# Side-chain requirements of a nanobody directed at a SiaC family protein

The target is a Bacteroidota protein containing a SiaC family regulatory phosphoprotein domain, and the sequence used may cover only one domain. The site lies across several β-strands and their adjoining loops. The binder is a 116-residue nanobody. Every structure and outcome here comes from a predictive model, and none from an assay.

Target sequence: MKELIIDKTNSTPSVEFSAETGHLKIDGRSIPENPGDFFERLLDWIDQYYKNPAEVTRFDLNLEYVNSGSSKYLLGIFRILKRKQDEGYKCIINWYYEEDDEAIFSLGEHYKTSVRLPFNLIEYIQ

Starting nanobody: QVQLVESGGGLVQPRGSLRLSCAASGFTFRLFQMSWYRQAPGKEREMVSTIFNPFTIFNYSDSVKGRFTISRDNAKNTVYLHMNSLKPEDTAVYYCNARTFRGSPWGQGTQVTVSS

Backbone model:
Amino acid sequence: MKELIIDKTNSTPSVEFSAETGHLKIDGRSIPENPGDFFERLLDWIDQYYKNPAEVTRFDLNLEYVNSGSSKYLLGIFRILKRKQDEGYKCIINWYYEEDDEAIFSLGEHYKTSVRLPFNLIEYIQ
Amino acid sequence: QVQLVESGGGLVQPRGSLRLSCAASGFTFRLFQMSWYRQAPGKEREMVSTIFNPFTIFNYSDSVKGRFTISRDNAKNTVYLHMNSLKPEDTAVYYCNARTFRGSPWGQGTQVTVSS
């Protein structure tokens, strides 16, 4: 399966999804005016990926800003991962935040309690 | 700045064993996944094995599953590939890779040759 690579912009994060390794990585800002235009590409790739996934999937998110539309799509992605884990496909989520970023930390805590996946809150100093 | 240095390659007979090492520096090693890839002559580079954080989570390609074992030592910033039951098809240059938020650097590679 082909890797999904999307370059970072001022309003959307970089995406590097590798089916070979099972490593899904998102990095940057997520403040698009039209979140669907961005996130539906990720959802389509994830749906295809789970037809023959890696034994373990690692999802790394290093986000600086997340608007409400993006937050809703991220929750949708995590719920897909939860459903797949209930079917036996192991995954782990690593949510990165900077020490002073209370908004990103609080959003991560909300997801961790909401979706009941292996979910790590990781302090990252750049 | 980020540096990956592979070692441990060589010439080995079929059914033999090798241990590859990759020494890493210039990033917070323990936070990031490490992978071994290989490239045989005339072939595209392919994933062999990946080790995530935490230390006990692994993925393997089907061609090496049961024969190769990936491990890491975070205190030494080193990832290993333990290769057993080697076959001529395993002949390739083996590369270490890290996927960080600043890029996905590669090492220079180490040659593994399994004589027929």
């Amino acid at each position: 399966m082909k890797e999904l690579i999307i370059d970072k912009t001022n309003s959307t994060p970089s995406v590097e999804f590798s089916a070979e390794t099972g490593h899904l990585k998102i990095d940057g800002r997520s403040i698009p005016e039209n979140p669907g235009d961005f996130f539906e590409r990720l959802l389509d790739w994830i749906d295809q990926y789970y037809k023959n996934p890696a034994e373990v999937t690692r999802f790394d998110l290093n986000l600086e800003y997340v608007n409400s539309g993006s937050s809703k799509y991220l929750l949708g992605i995590f719920r897909i991962l939860k459903r797949k884990q209930d079917e036996g496909y192991k995954c782990i989520i690593n949510w990165y935040y900077e020490e002073d970023d209370e908004a990103i930390f609080s959003l991560g805590e909300h997801y961790k309690t909401s979706v009941r996946l292996p979910f790590n809150l990781i302090e990252y100093i750049q | 700045q980020v540096q990956l240095v592979e070692s441990g390659g060589g010439l080995v007979q079929p059914r033999g064993s090798l241990r590859l090492s990759c020494a890493a520096s210039g990033f917070t090693f323990r936070l990031f996944q490490m992978s071994w890839y290989r490239q045989a002559p005339g072939k595209e580079r392919e994933m062999v094995s990946t080790i995530f954080n935490p230390f006990t989570i692994f993925n393997y390609s089907d061609s090496v599953k049961g024969r190769f074992t990936i491990s890491r030592d975070n205190a030494k910033n080193t990832v290993y590939l333990h290769m057993n039951s080697l076959k001529p098809e395993d002949t390739a240059v083996y590369y270490c890779n890290a996927r960080t938020f600043r890029g996905s650097p590669w090492g220079q590679g180490t040659q593994v040759t399994v004589s027929s």

Numbering is sequential along each chain and follows no antibody scheme. Swaps always refer to the binder, and target residues are identified as such. Each design is built on the incumbent, the best design so far, and compared with it.

## CDR1 and its neighbours

F32L+F52E+R99P leaves the predicted hold on the target looser than that of the starting design. In the incumbent, F32 lies against target Y124, F52 covers target V56 and R58, and R99 forms salt bridges with target E3 and E16. The variant cannot be placed reliably. Removing aromatic surface and a positive charge could both be costly, but their effects are inseparable here.

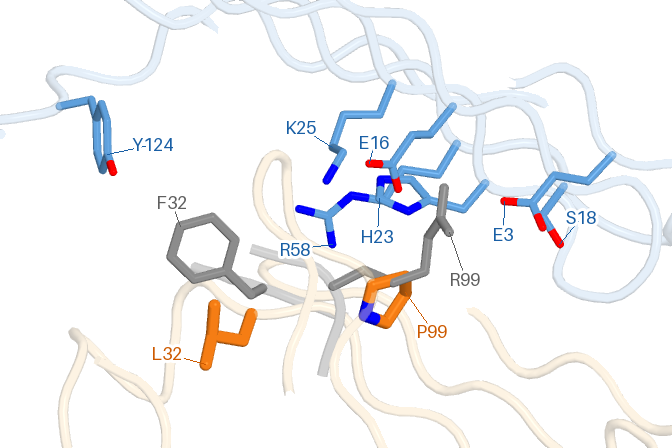
R99P and F32L, overlaid on the earlier pose near target E3, E16 and Y124, with old side chains gray, new ones orange and target residues blue. Dashes in these pictures mark polar contacts in a single prediction; only those that persist from model to model count as bonds in the text.

In this model, L31Y+Q33H+I57V appears to make the nanobody worse at binding. L31 hydrogen-bonds through backbone to target R58 and Y96 and touches target I122, Q33 meets target H23, and I57 rests on target V56 and I92. The variant has no dependable pose, so whether the new rings or the shorter valine are responsible remains open.

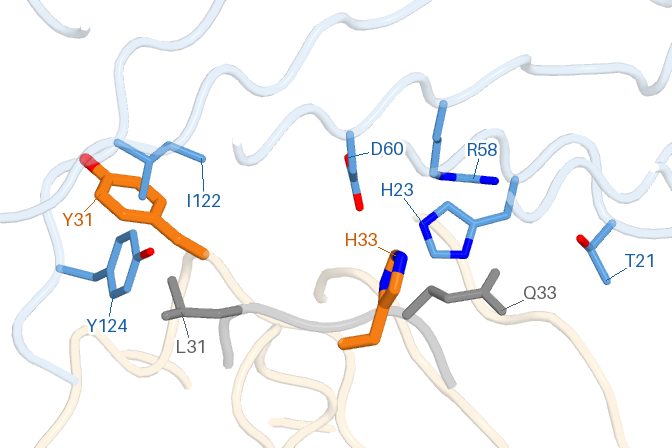
L31Y and Q33H near target H23, R58, I122 and Y124.

Incorporating Q33V is predicted to boost affinity greatly, and this design becomes the incumbent. Valine keeps the contact with target H23 and adds one with target R58. Meanwhile L31 reaches target Y124, and F52 and R99 gain backbone hydrogen bonds with target R58 and H23, respectively. A compact, nonpolar side chain probably lets the surrounding loops settle more closely than glutamine does.

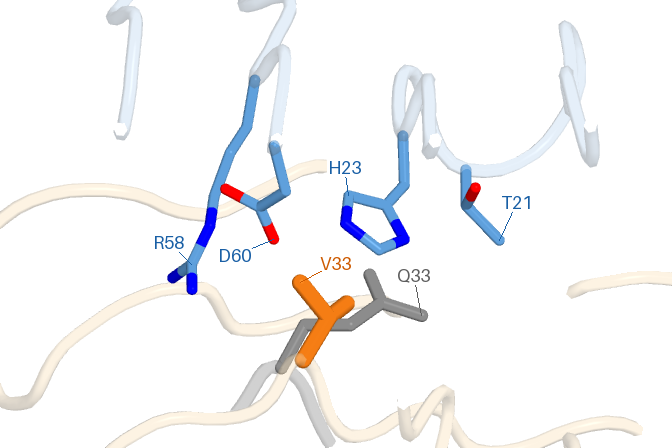
Q33V beside target H23 and R58.

For L31I+S35Y, the computed verdict is a severely impaired binder. L31 has its backbone bonds and touches target Y124, while S35 only grazes target T21. The model finds no convincing arrangement for the variant. Tyrosine may crowd the space around serine, although branching next to the backbone at position 31 could also matter.

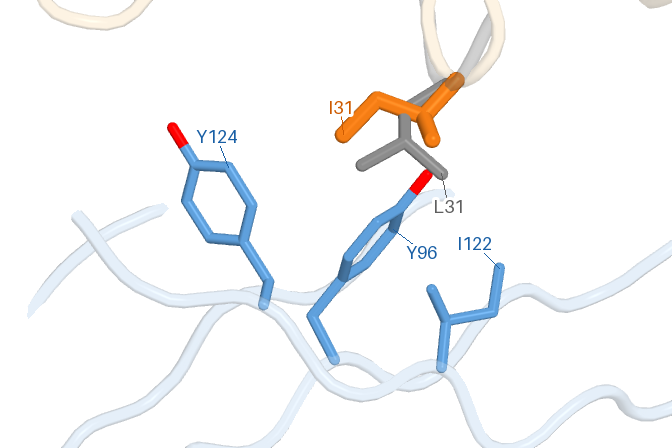
L31I, overlaid on the earlier pose near target Y96, I122 and Y124.

Against the incumbent, L31D+T100N wins on predicted affinity by a wide margin and takes its place. D31 gives up the contacts of leucine, and N100 retains the backbone hydrogen bond to target K25. F52 moves from target V56 to H23, and R99 comes against target K25 despite their like charges. F32 leaves target Y124, and V33 leaves target R58. These shifts do not readily explain the gain, and neither swap can be credited alone.

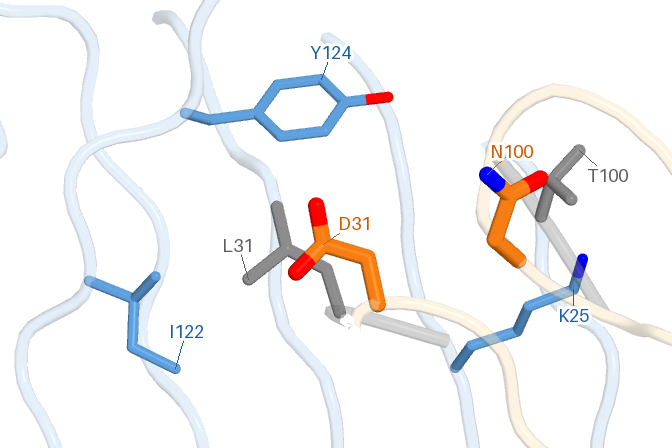
L31D and T100N with target K25, I122 and Y124.

## The rim and the CDR2 face

With R30S+S104N, predicted binding is essentially unaffected, and the incumbent stays. Neither position engages the target consistently before or after. Framework residue M47 gains a backbone hydrogen bond with target E20, to no evident benefit.

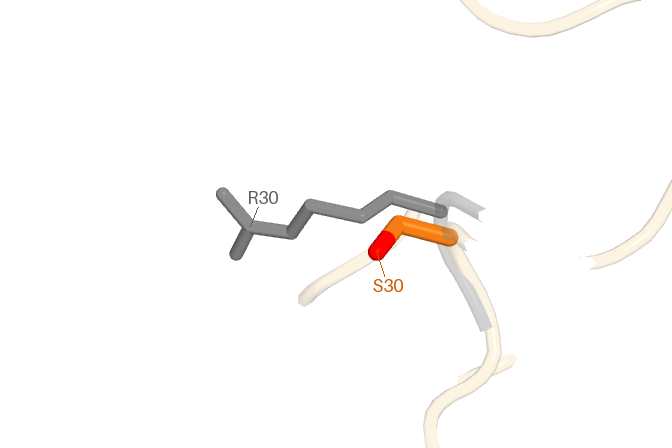
R30S, with no target residue close enough to be drawn.

F52Y+F55S+G103R leaves the modelled hold far looser. Of the original residues, only F52 makes lasting contact, lying against target H23 and R58. The variant has no trustworthy pose. Suspicion falls on tyrosine's added hydroxyl, which needs both room and a hydrogen-bond partner.

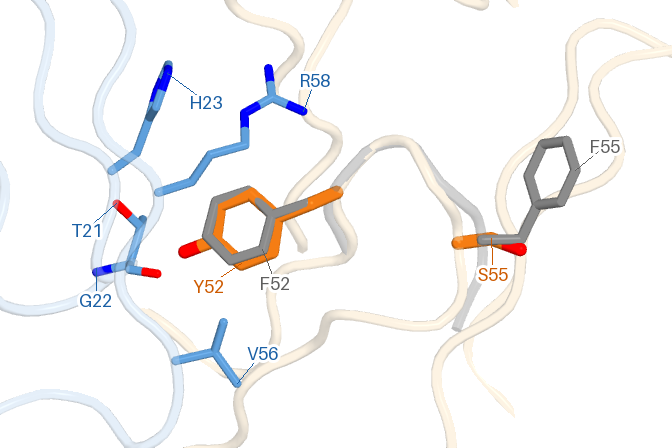
F52Y and F55S, overlaid on the earlier pose near target H23, V56 and R58.

In this model, P54S+F55S+G103R appears to make the nanobody better at binding, and it becomes the incumbent. None of these positions contacts the target persistently in either design. However, N53 gains a hydrogen bond to target R58 and M47 a backbone bond with target E20, while F101 loses target Y124. The effect is presumably indirect, perhaps a relaxation of CDR2. Since F55S and G103R are tolerated here, F52Y is the likely cause of the preceding loss, unless P54S compensates for them.

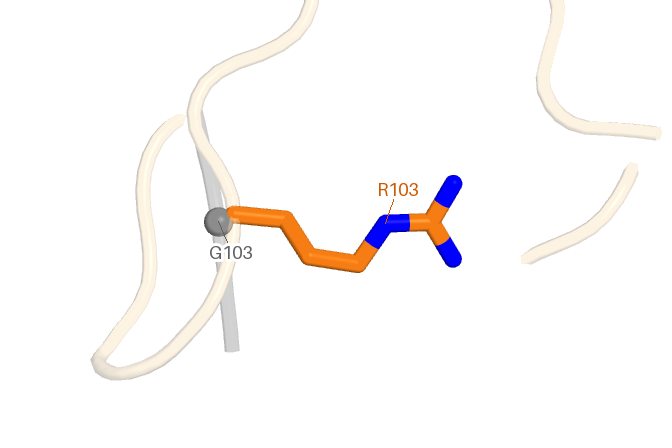
G103R, with no target residue near enough to appear.

Incorporating N59D+N100L is expected to reduce affinity sharply. N59 hydrogen-bonds to the backbone of target T21 and V56, and N100 has its backbone bond with target K25. No reliable complex emerges. Aspartate lacks the amide donor of asparagine and would bring negative charge near target E20 and E55, though leucine may contribute too.

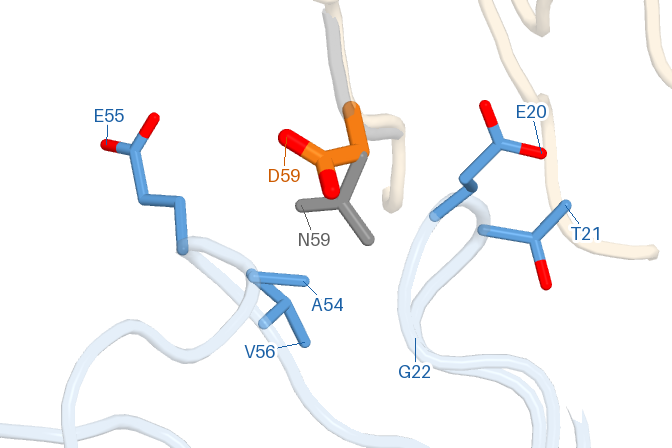
N59D, overlaid on the earlier pose near target E20, T21, E55 and V56.

The predicted verdict on T50R+N53G is a much weaker binder. T50 sits against target T21, and N53 supplies the hydrogen bond to target R58. The model cannot settle on a pose. Arginine may be too long for the space threonine fills, and glycine has no side chain to offer, so either could be responsible.

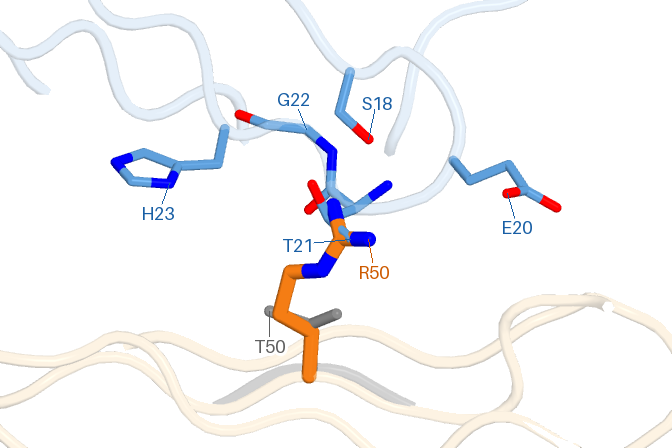
T50R, overlaid on the earlier pose near target E20, T21 and H23.

## The strand face beneath the three loops

Against the incumbent, R99Y loses heavily on predicted affinity. Arginine pairs with target E3 and E16, hydrogen-bonds to the backbone of target E16 and H23, and lies along target H23 and K25. Tyrosine merely rests against target H23 and R58. The pose shifts, parting V33 from target H23 and M47 from target E20. New contacts, including D31 with target I122 and F52 with target V56, do not compensate. The charged network of R99 appears to fix the nanobody's position.

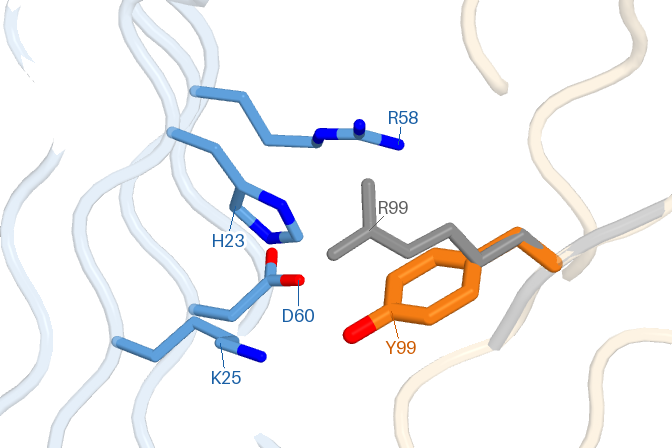
R99Y near target H23, K25 and R58, with the old binder overlaid on the new pose.

With S35L, predicted binding suffers badly. Serine only brushes target T21, yet leucine leaves the complex without a credible pose. Together with the earlier design containing S35Y, this suggests little room for bulk, either at the interface or among the nanobody's own side chains.

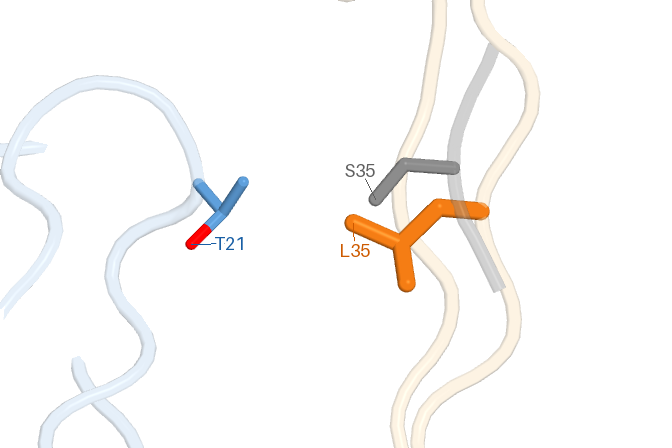
S35L beside target T21.

V33S leaves the computed hold much looser. Serine replaces valine's nonpolar contact with a hydrogen bond to target H23. D31 gains a backbone bond with target R58 and F52 regains target V56, but N59 loses its close fit against V56 and F101 leaves target K25 and D27. Since valine outperforms both glutamine and serine, this position seems to reward compact nonpolar packing over hydrogen bonding.

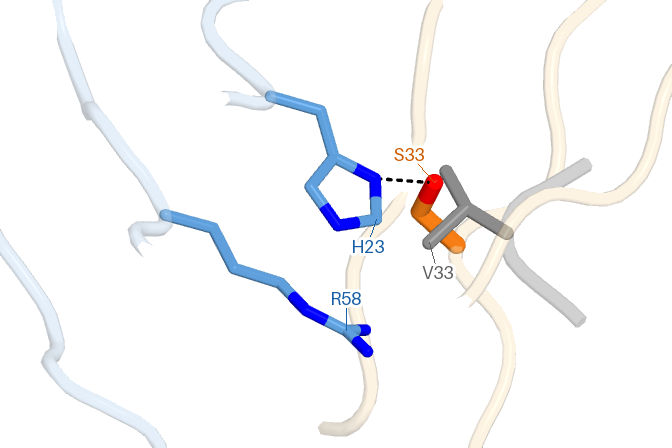
V33S with target H23 and R58.

In this model, I57D+F101H appears to make the nanobody far worse at binding. D57 stays against target V56 and I92 and adds a salt bridge with target K90. F101 spans target K25, D27, D60, L61, N62 and Y96, whereas histidine keeps only N62 and Y96. R99 gains a hydrogen bond to target H23 but loses its salt bridge with target E16, and F52 slips from target H23 to V56. The new ion pair apparently cannot offset reduced ring coverage and charge on a nonpolar patch, although the swaps are not separated.

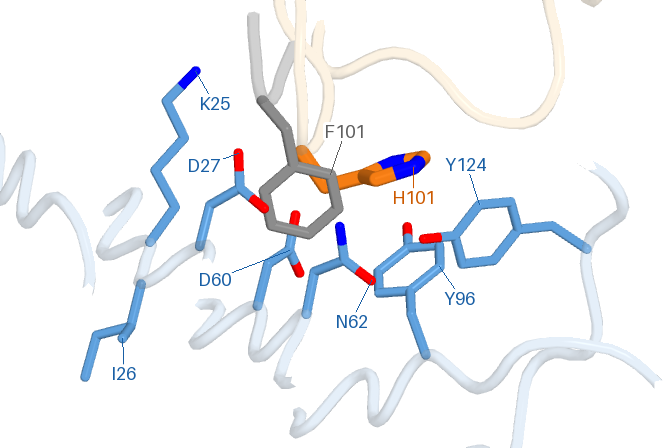
F101H among target K25, D27, D60, N62 and Y96.

Incorporating F52W is predicted to reduce affinity steeply. Phenylalanine fits against target H23 and R58, but with tryptophan the binding geometry is uncertain. The larger ring probably does not fit, consistent with the loss in the design containing F52Y.

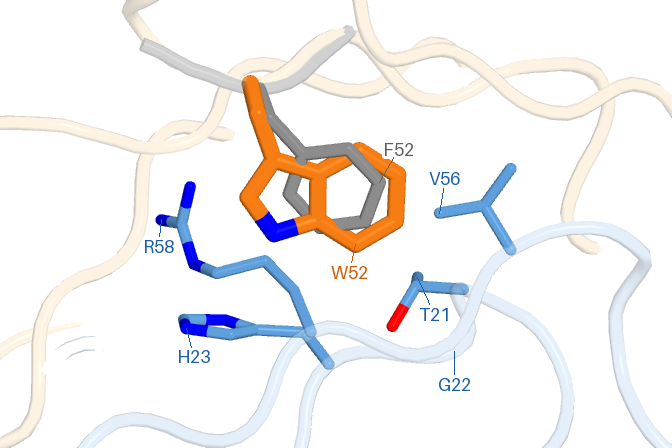
F52W, overlaid on the earlier pose near target H23, V56 and R58.

For F58I+R99L, the modelled verdict is a greatly impaired binder. F58 only skims target V56, while R99 holds target E3 and E16. The variant cannot be positioned with confidence. Leucine can form no salt bridges, so the result agrees with R99Y, without clearing F58I.

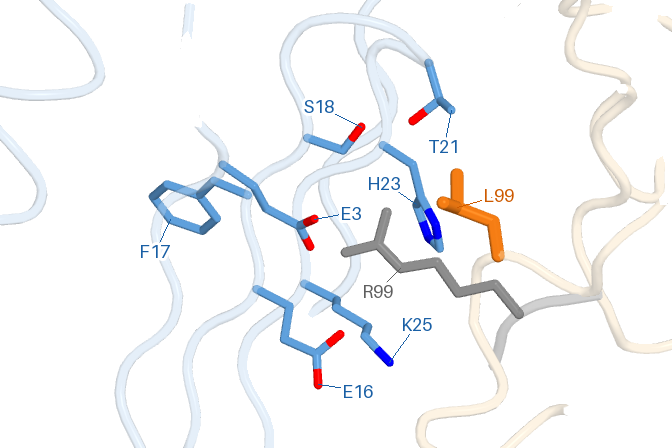
R99L, overlaid on the earlier pose near target E3, E16, H23 and K25.

Against the incumbent, N59A+F101L loses by a wide margin on predicted affinity. Alanine removes the amide that bonds to the backbone of target T21 and V56, and leucine removes the flat ring lying between target K25 and Y96. No dependable pose remains, and either loss might suffice.

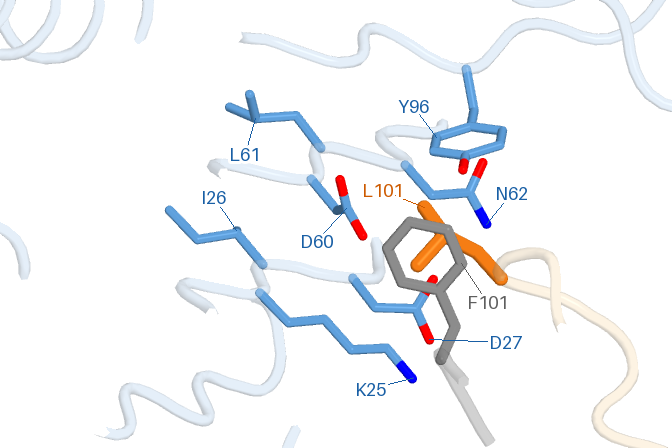
F101L among target K25, D27, D60, N62 and Y96.

## What the target asks of a binder

The best design carries L31D+Q33V+P54S+F55S+T100N+G103R. It is predicted to bind far better than the starting nanobody, and its interface is modelled with confidence.

Final nanobody: QVQLVESGGGLVQPRGSLRLSCAASGFTFRDFVMSWYRQAPGKEREMVSTIFNSSTIFNYSDSVKGRFTISRDNAKNTVYLHMNSLKPEDTAVYYCNARNFRRSPWGQGTQVTVSS

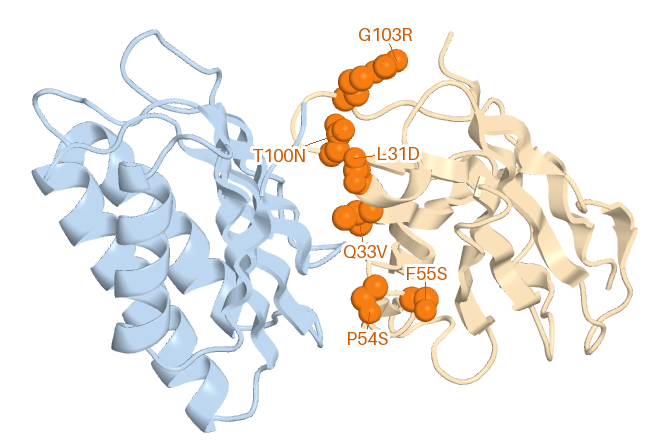
The final complex, with the target pale blue, the binder pale orange and side chains that differ from the start as orange spheres.

The predictions favor arginine at binder position 99, paired with target E3 and E16, and a compact nonpolar valine at 33 against target H23. They favor phenylalanine at 52, against target H23 and R58, and a small residue at 35. Each preference rests on at least one isolated swap.

Combined swaps give less certain support for a broad phenylalanine ring at 101, asparagine at 59 for the target backbone at T21 and V56, and nonpolar isoleucine at 57 over target V56 and I92. The same applies to a compact T50 beside target T21 and to N53 bonding with target R58. Position 100 holds target K25 through a backbone bond, and framework residues M47 and K65, never varied, meet target E20 and E55.

The predictions disfavor extra bulk at 35 and 52, polar residues at 33 and loss of the arginine at 99. They also caution against trading a well-fitted nonpolar contact for a new hydrogen bond or salt bridge. The most latitude appears at positions 30, 31, 54, 55, 103 and 104, which make no lasting target contact in the final design, although changes among them may still influence how the contacting residues sit.